Side-chain swaps in a nanobody against 8-oxo-dGTP diphosphatase

The target was 8-oxo-dGTP diphosphatase from Micrococcales: MIDVVAAVIEEGGRTLACRRSPERHHGGLWEFPGGKVEPGETPEQALVREIREELAVEIEPLEHFTTVEKGELRLIFIRARLLTDRPTGSTDHDRLRWYLPEQLAGVEWAPSDRIAARLLAD

The starting nanobody, numbered sequentially along the chain, was: QVKLEESGGGLVQAGGSLRLSCAASGRTSSISAVGWFRQTPGKERELVAAIIFLIDMTHYADSVKGRFTISRDNAKSTVYLQMNSLKPEDTAVYYCAAYVYGEVDRYWGPGTQVTVSS

Co-folded model of the target and the binder:
């Protein structure tokens, strides 16, 4: 199993979603930002590192939200809040959007993120 | 509620050091993270350093890395900012902010002035 963390970042009742850059696998689909857990890291440590690298913001990991297994991947979704202002760009994404819960069902999610997004919408 | 008070600010020459304290009172056991921010006139507050209690991780702005150290003393409900090799650019009002588990808004202290002279 390969552990991947993804951040459910909420502010003002809205959740951050990030659209994968067109050149990436599943480019143009939306995801919760994150990445692989490295040896010696906890999921929370990996989350903070990945968000800093991709979005150049600082977050506080909060509670575990859900875990989705897909093939050899274990996707660990963790709620988080911003310690800084909202991100304005990303190394891996060409668009950032803040969605209300009722808007999440209409977003074109990457397959790995669709279950988590549906749970947030409920 | 949580109440915060900063201390340790003042006037110091470039190259000098100061240690800021953020003393917390009230429901301090619910604090999950503390950040130090600074603000110069006409600009927005910027995060300088943060400590996330549960995972014992710290963060520093690029402009202060290697010079500033954030730490905490759980017994005294106090978070510190050790500021070394101070530069005139570090002149600002410094604020601590507490993030409380389960609450959306953060708590702010009234701030302490740090002035670094050439």
């Amino acid at each position: 199993m390969i552990d991947v963390v993804a951040a459910v970042i909420e502010e003002g009742g809205r959740t951050l979603a990030c659209r994968r850059s067109p050149e990436r696998h599943h480019g143009g689909l939306w995801e919760f930002p994150g990445g692989k857990v490295e040896p010696g890291e906890t999921p929370e440590q990996a989350l903070v590192r990945e968000i800093r690298e991709e979005l150049a913001v600082e977050i506080e990991p909060l509670e575990h939200f859900t875990t989705v297994e897909k093939g050899e991947l274990r996707l660990i979704f963790i709620r988080a809040r911003l310690l800084t202002d909202r991100p304005t760009g990303s190394t891996d994404h060409d668009r950032l959007r803040w969605y209300l819960p009722e808007q999440l069902a209409g977003v074109e999610w990457a397959p790995s993120d669709r279950i988590a997004a549906r749970l947030l919408a409920d | 509620q949580v109440k915060l008070e900063e201390s340790g600010g003042g006037l110091v020459q470039a190259g000098g050091s100061l240690r800021l304290s953020c003393a917390a009172s009230g429901r301090t056991s619910s604090i999950s993270a503390v950040g130090w921010f600074r603000q110069t006139p006409g600009k927005e507050r910027e995060l300088v350093a943060a400590i996330i209690f549960l995972i014992d991780m710290t963060h520093y702005a690029d402009s202060v890395k290697g010079r500033f150290t954030i730490s905490r003393d759980n017994a005294k409900s106090t978070v510190y900012l050790q500021m070394n090799s101070l530069k005139p650019e570090d002149t600002a009002v410094y604020y601590c902010a507490a993030y409380v588990y389960g609450e959306v808004d953060r708590y702010w202290g009234p701030g302490t002035q740090v002035t670094v002279s050439s």

All structures and binding effects here were predicted by computation, and none was measured.

The first variant, I55R in the binder's CDR2, was predicted to be neutral. I55 had rested against target E44 and P61, whereas the arginine lay against target T42. The binder's L54 and M57 took up the vacated contacts, though M57 let go of target V48. That compensation may explain the even result, and the starting design remained the incumbent.

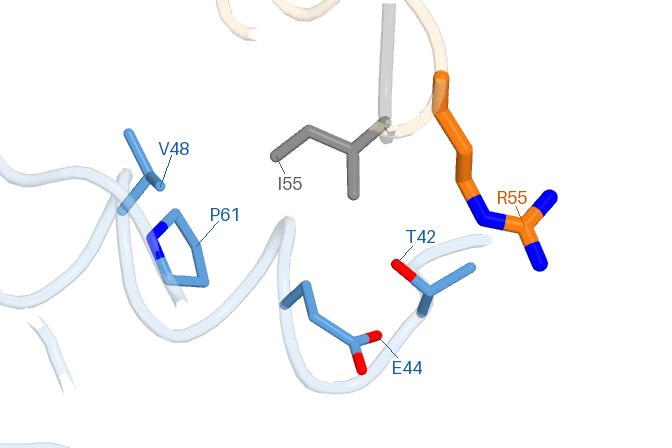
I55R near target T42, E44 and P61, with the old side chain in gray, the new one in orange and target residues in blue. These views use one predicted model apiece and draw its polar contacts as dashes; only those that persist from model to model count as bonds in the text.

I52M, also in CDR2, was predicted to be advantageous and became the incumbent. The isoleucine had touched target E60, P61 and L83, and the methionine kept only E60. Elsewhere, binder Y101 gained contact with target L62, while binder S32 lost its hydrogen bond to target R81. A flexible, unbranched side chain may have let the loops settle better, but the contacts offered no clear explanation.

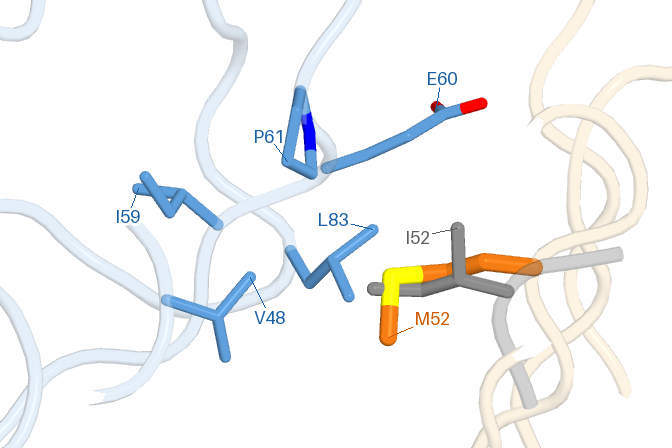
I52M beside target E60, P61 and L83.

In CDR3, R106Q was predicted to be damaging. The arginine had donated a hydrogen bond to the backbone of target L83, and the glutamine found no lasting partner. Being shorter and uncharged, it probably suited this loop, with the acidic target D85 nearby, less well.

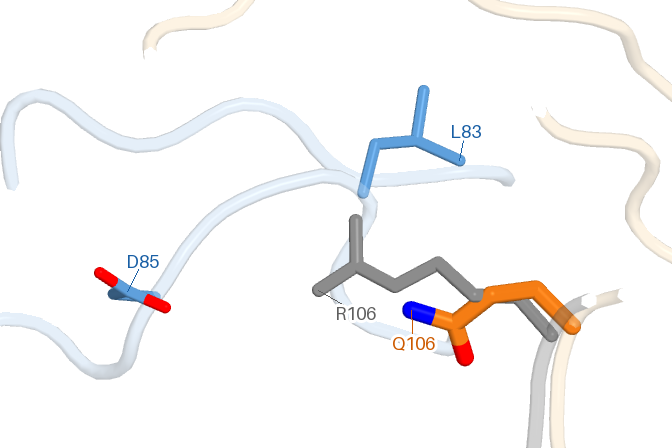
R106Q with target L83 and D85.

The CDR2 swap L54T was also predicted to be damaging. Leucine had only grazed target E60 and L62, and threonine was just as peripheral beside E60 and P61. Binder Y101 lost its contact with target L62, so the cost may have been indirect, with a short, β-branched residue altering how the loops sat.

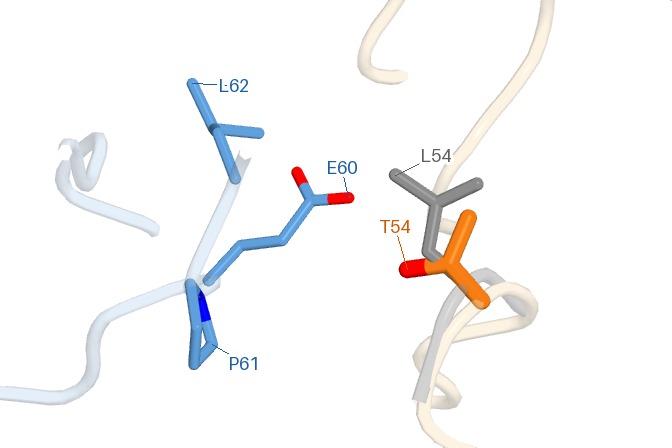
L54T near target E60, P61 and L62.

R106K kept the positive charge in CDR3 and was predicted to be damaging. Lysine did not maintain the hydrogen bond to the target L83 backbone, and binder A33 came away from target E60. Charge alone thus seemed insufficient, pointing to the reach and flat hydrogen-bonding head of arginine.

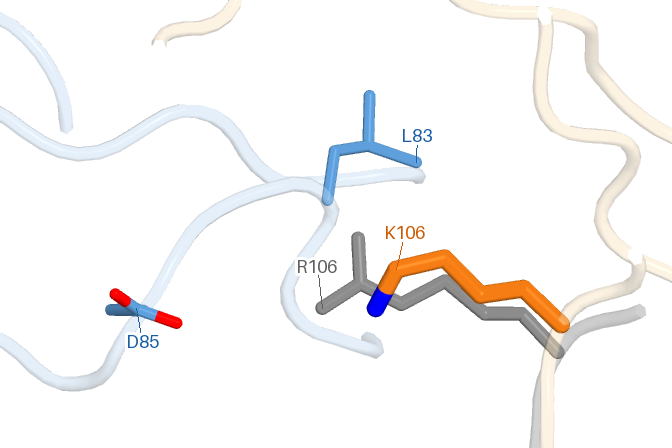
R106K alongside target L83 and D85.

For Y99R in CDR3, the prediction was severely damaging. The tyrosine had lain against target R81 and L83 and hydrogen-bonded to the L83 backbone. With arginine there, the complex could not be modelled reliably. Removing the ring while bringing a positive charge up to target R81 was a plausible cause.

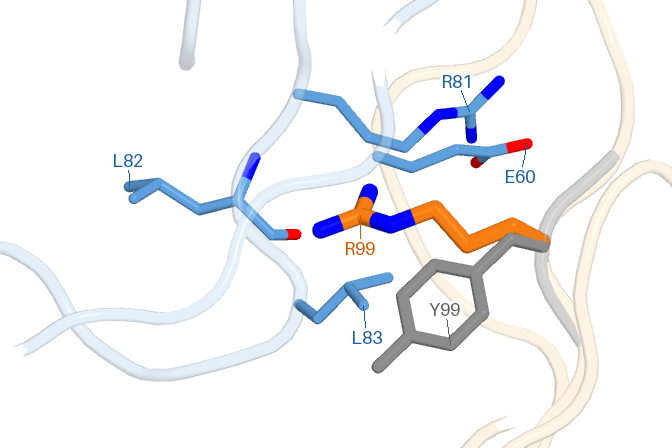
Y99R laid onto the incumbent's pose, with target E60, R81 and L83.

M52S, back in CDR2, was predicted to be highly damaging. Methionine had leaned on target E60, and the serine variant yielded no trustworthy binding arrangement. A small, polar residue presumably left a gap where the interface needed nonpolar bulk.

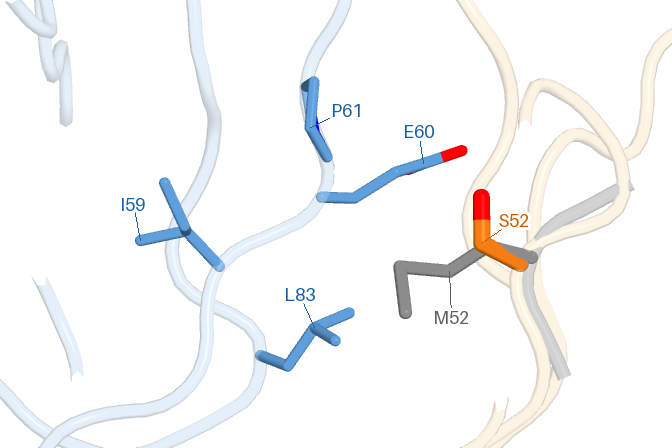
M52S near target E60, P61 and L83.

Y99N in CDR3 was predicted to be damaging. Asparagine hydrogen-bonded to target E60 but gave up the tyrosine's hold on R81 and L83. Binder V104 moved against target G12 and binder R106 gained contacts with L82 and L83, while binder Y101 lost both target L62 and its hydrogen bond to E63. The new contacts apparently could not replace the ring.

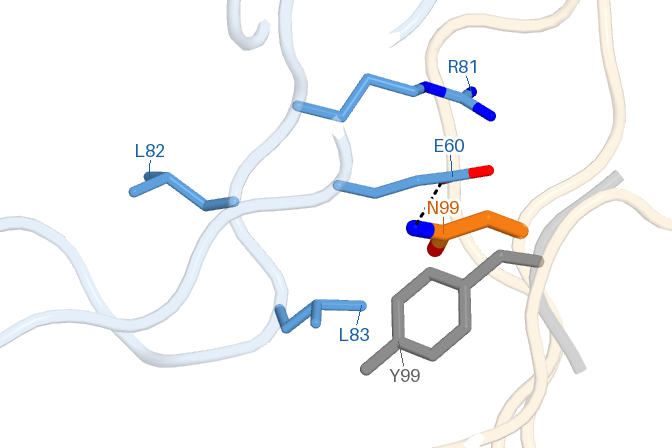
Y99N among target E60, R81, L82 and L83.

At the same position, Y99F was predicted to be tolerated, with no real change, and the incumbent kept its tyrosine. Phenylalanine preserved the contacts with target R81 and L83 but lacked the hydrogen bond to the L83 backbone, and binder A33 parted from target E60. This suggested that the ring did most of the work and the hydroxyl was dispensable.

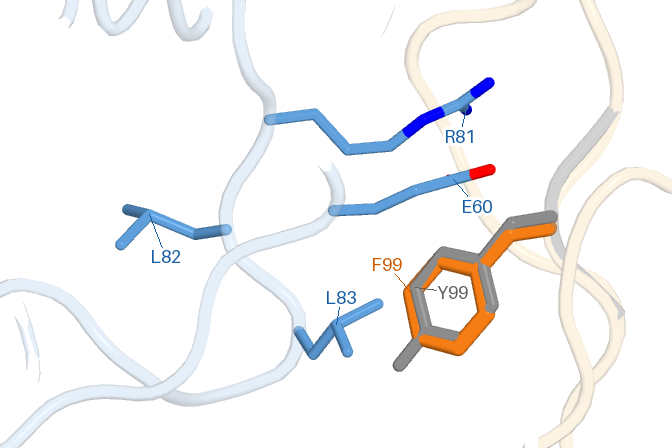
Y99F with target R81, L82 and L83.

The prediction for I55D in CDR2 was strongly damaging. Isoleucine had covered target E44 and P61, and with aspartate no dependable complex emerged. The swap removed a nonpolar surface and set a carboxylate near that of target E44, and either change could have been costly.

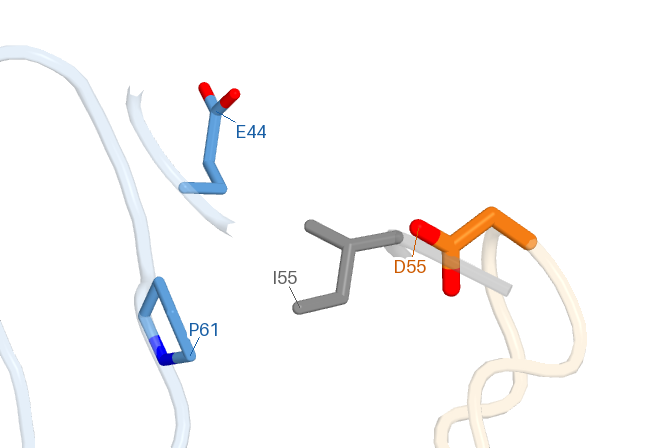
I55D laid onto the incumbent's pose, beside target E44 and P61.

A33Y, in CDR1, was predicted to be severely damaging. The alanine's methyl group had sat against target E60, and the tyrosine variant could not be placed on the target with any certainty. Most likely there was no room for a ring so close to that strand.

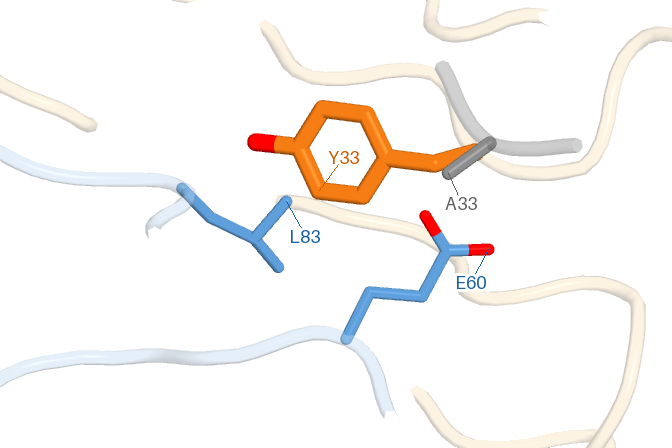
A33Y near target E60 and L83.

I55N in CDR2 was likewise predicted to be very damaging. Asparagine lost target P61 and only brushed target E44, which binder M57 now touched. In CDR3, the hydrogen bonds from Y101 to target E63 and from the E103 backbone to target R81 disappeared. Since asparagine is neutral, repulsion was probably not the whole problem with aspartate. Both lack the hydrocarbon that isoleucine has and that arginine carries in its stem.

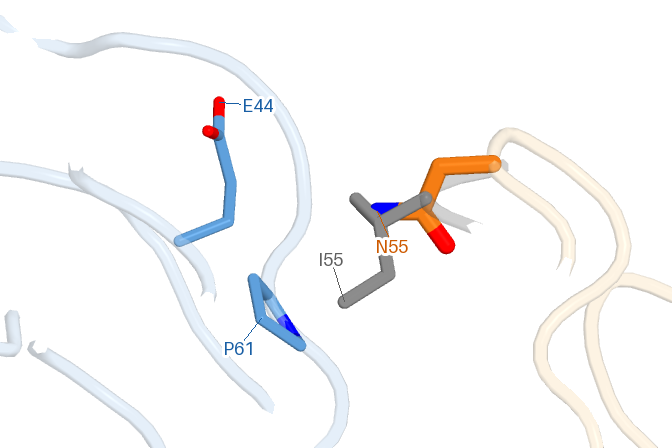
I55N with target E44 and P61.

Another CDR3 variant, R106Y, was predicted to be highly damaging. Where arginine had bonded to the target L83 backbone, tyrosine left the whole binding mode uncertain. A rigid, uncharged ring seemed a poor substitute for a long, flexible hydrogen-bond donor.

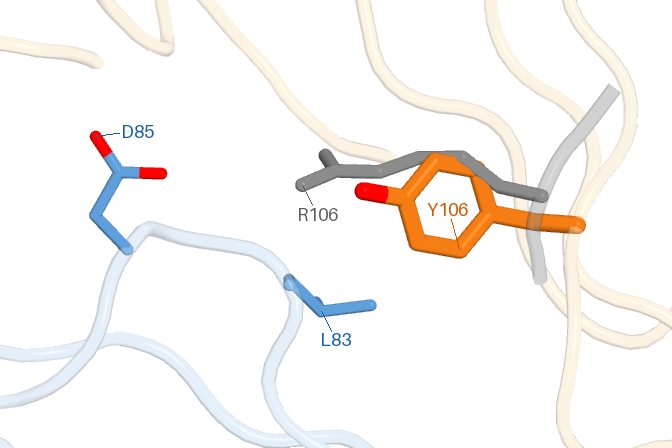
R106Y next to target L83 and D85.

V100F, in CDR3, was predicted to be damaging. This position hydrogen-bonded to target R81 through its backbone, both before and after the swap. The ring added no target contact, and binder A33 lost touch with target E60, so the extra bulk may have disturbed the binder's own loops.

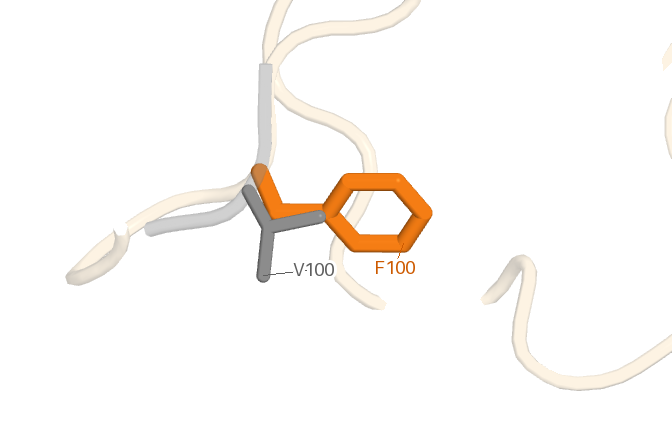
V100F, with no target residue close enough to be drawn.

Further along CDR3, V104E was predicted to be advantageous, and it joined M52 in the incumbent. Valine had hardly reached target G12. Glutamate lay along target E11 and hydrogen-bonded to the G12 backbone. Its length and polar tip appeared to make a loose edge of the interface useful, despite the negative charge of E11.

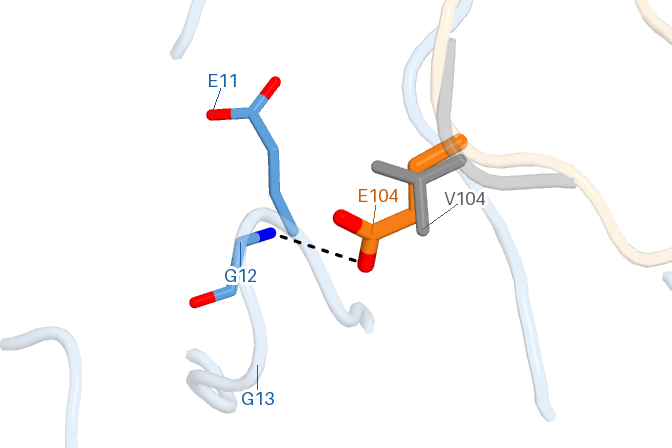
V104E beside target E11, G12 and G13.

The CDR2 reversion M52I was predicted to be damaging. In the current incumbent, methionine touched both target E60 and L83, whereas isoleucine reached only E60. The preference for methionine therefore held in a second background, perhaps because its longer chain adapted better to the space.

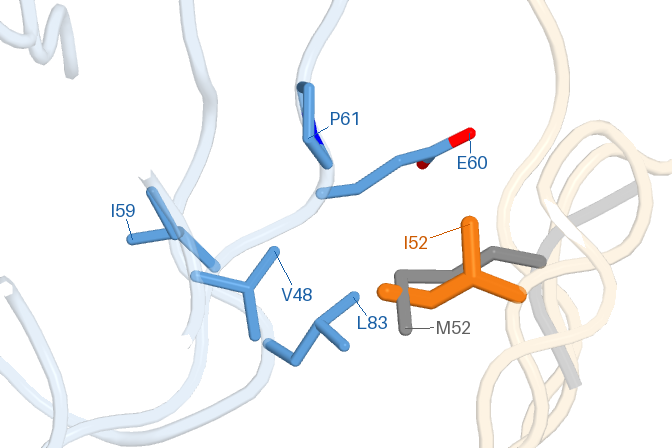
M52I with target E60, P61 and L83.

V100D in CDR3 was predicted to be damaging as well. The backbone hydrogen bond to target R81 survived, but the aspartate formed no salt bridge with that arginine. The contacts did not explain the loss. Taken with the phenylalanine result, it hinted that valine helped to shape the loop.

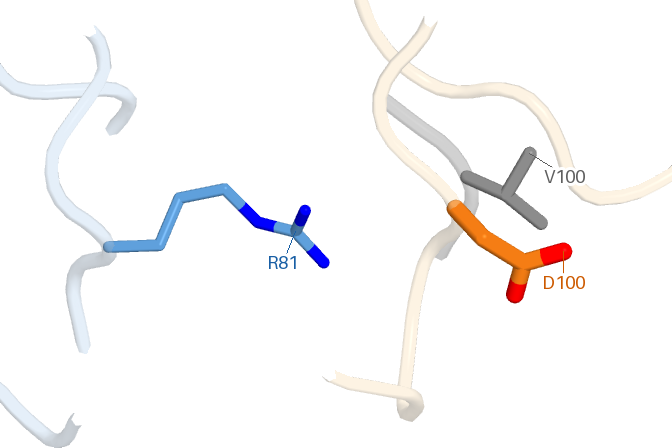
V100D near target R81.

L54R in CDR2 was predicted to be advantageous and was carried into the incumbent. Leucine had skimmed target E60 and L62, and arginine made no persistent contact at all, so no specific interaction accounted for the gain. A long, positive side chain might simply have suited an exposed position near this acidic surface.

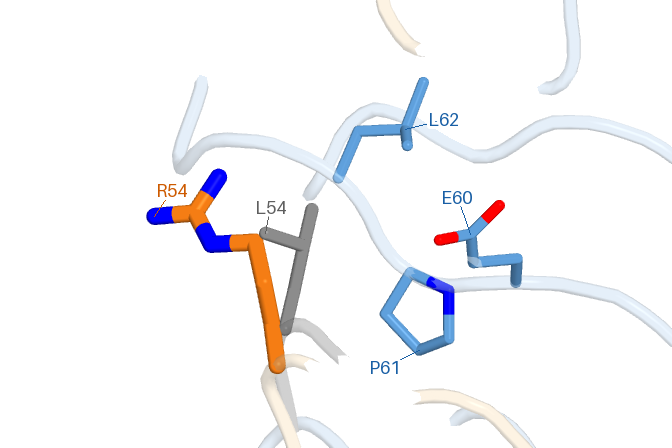
L54R near target E60, P61 and L62.

In CDR1, S32I was predicted to be severely damaging. Serine had hydrogen-bonded to target E60, and isoleucine could only press against it. A new hydrogen bond from the binder's E104 backbone to target R81 did not compensate. Replacing the carboxylate's polar partner with a bulky nonpolar group was the likely penalty.

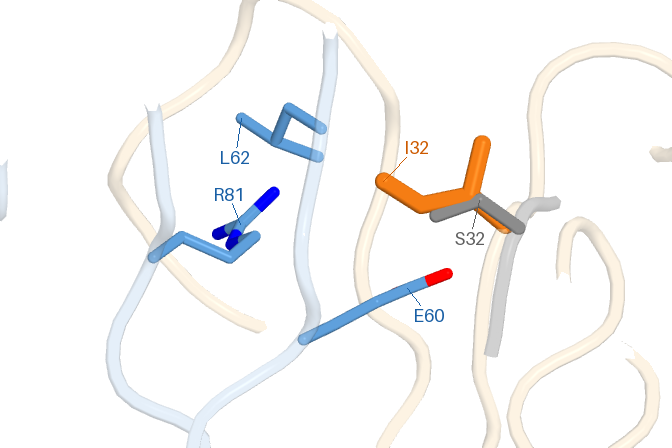
S32I among target E60, L62 and R81.

The best design overall carried I52M, L54R and V104E. It was predicted to bind far better than the starting nanobody, with a confidently modelled interface. Its sequence was: QVKLEESGGGLVQAGGSLRLSCAASGRTSSISAVGWFRQTPGKERELVAAIMFRIDMTHYADSVKGRFTISRDNAKSTVYLQMNSLKPEDTAVYYCAAYVYGEEDRYWGPGTQVTVSS

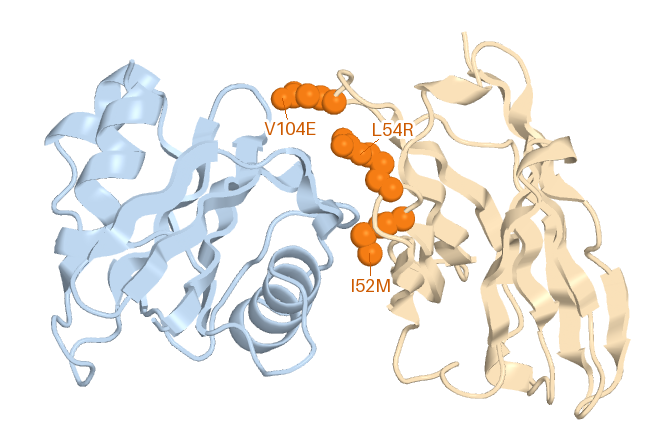
The final complex, with the target in pale blue, the binder in pale orange and the side chains that differ from the start as orange spheres.

Around the target strand bearing E60 and P61, the predictions favored a close fit: a small hydrogen-bonding serine at binder position 32, a compact alanine at 33 and a flexible methionine at 52. Position 55 needed substantial hydrocarbon, with isoleucine covering target E44 and P61 and arginine doing about as well. At the peripheral position 54, arginine was preferred. Binder L47, M57 and H59 also contributed contacts, L47 with target E58 and T84, M57 with Q45 and V48, and H59 with R52 and E58, but these positions were never varied.

Along target R81 to D85, the predictions favored an aromatic ring at binder position 99 and arginine at 106, which in the final model bonded to the L83 backbone and formed a salt bridge with D85. The backbones of binder V100 and E103 held target R81, binder Y101 bonded to target E63, and glutamate at 104 extended the interface to target G12. The changes to avoid were added bulk at 32 or 33, short polar residues at 52, 54 or 55, loss of the ring at 99, a ring or an acid at 100, and replacement of R106, even by lysine.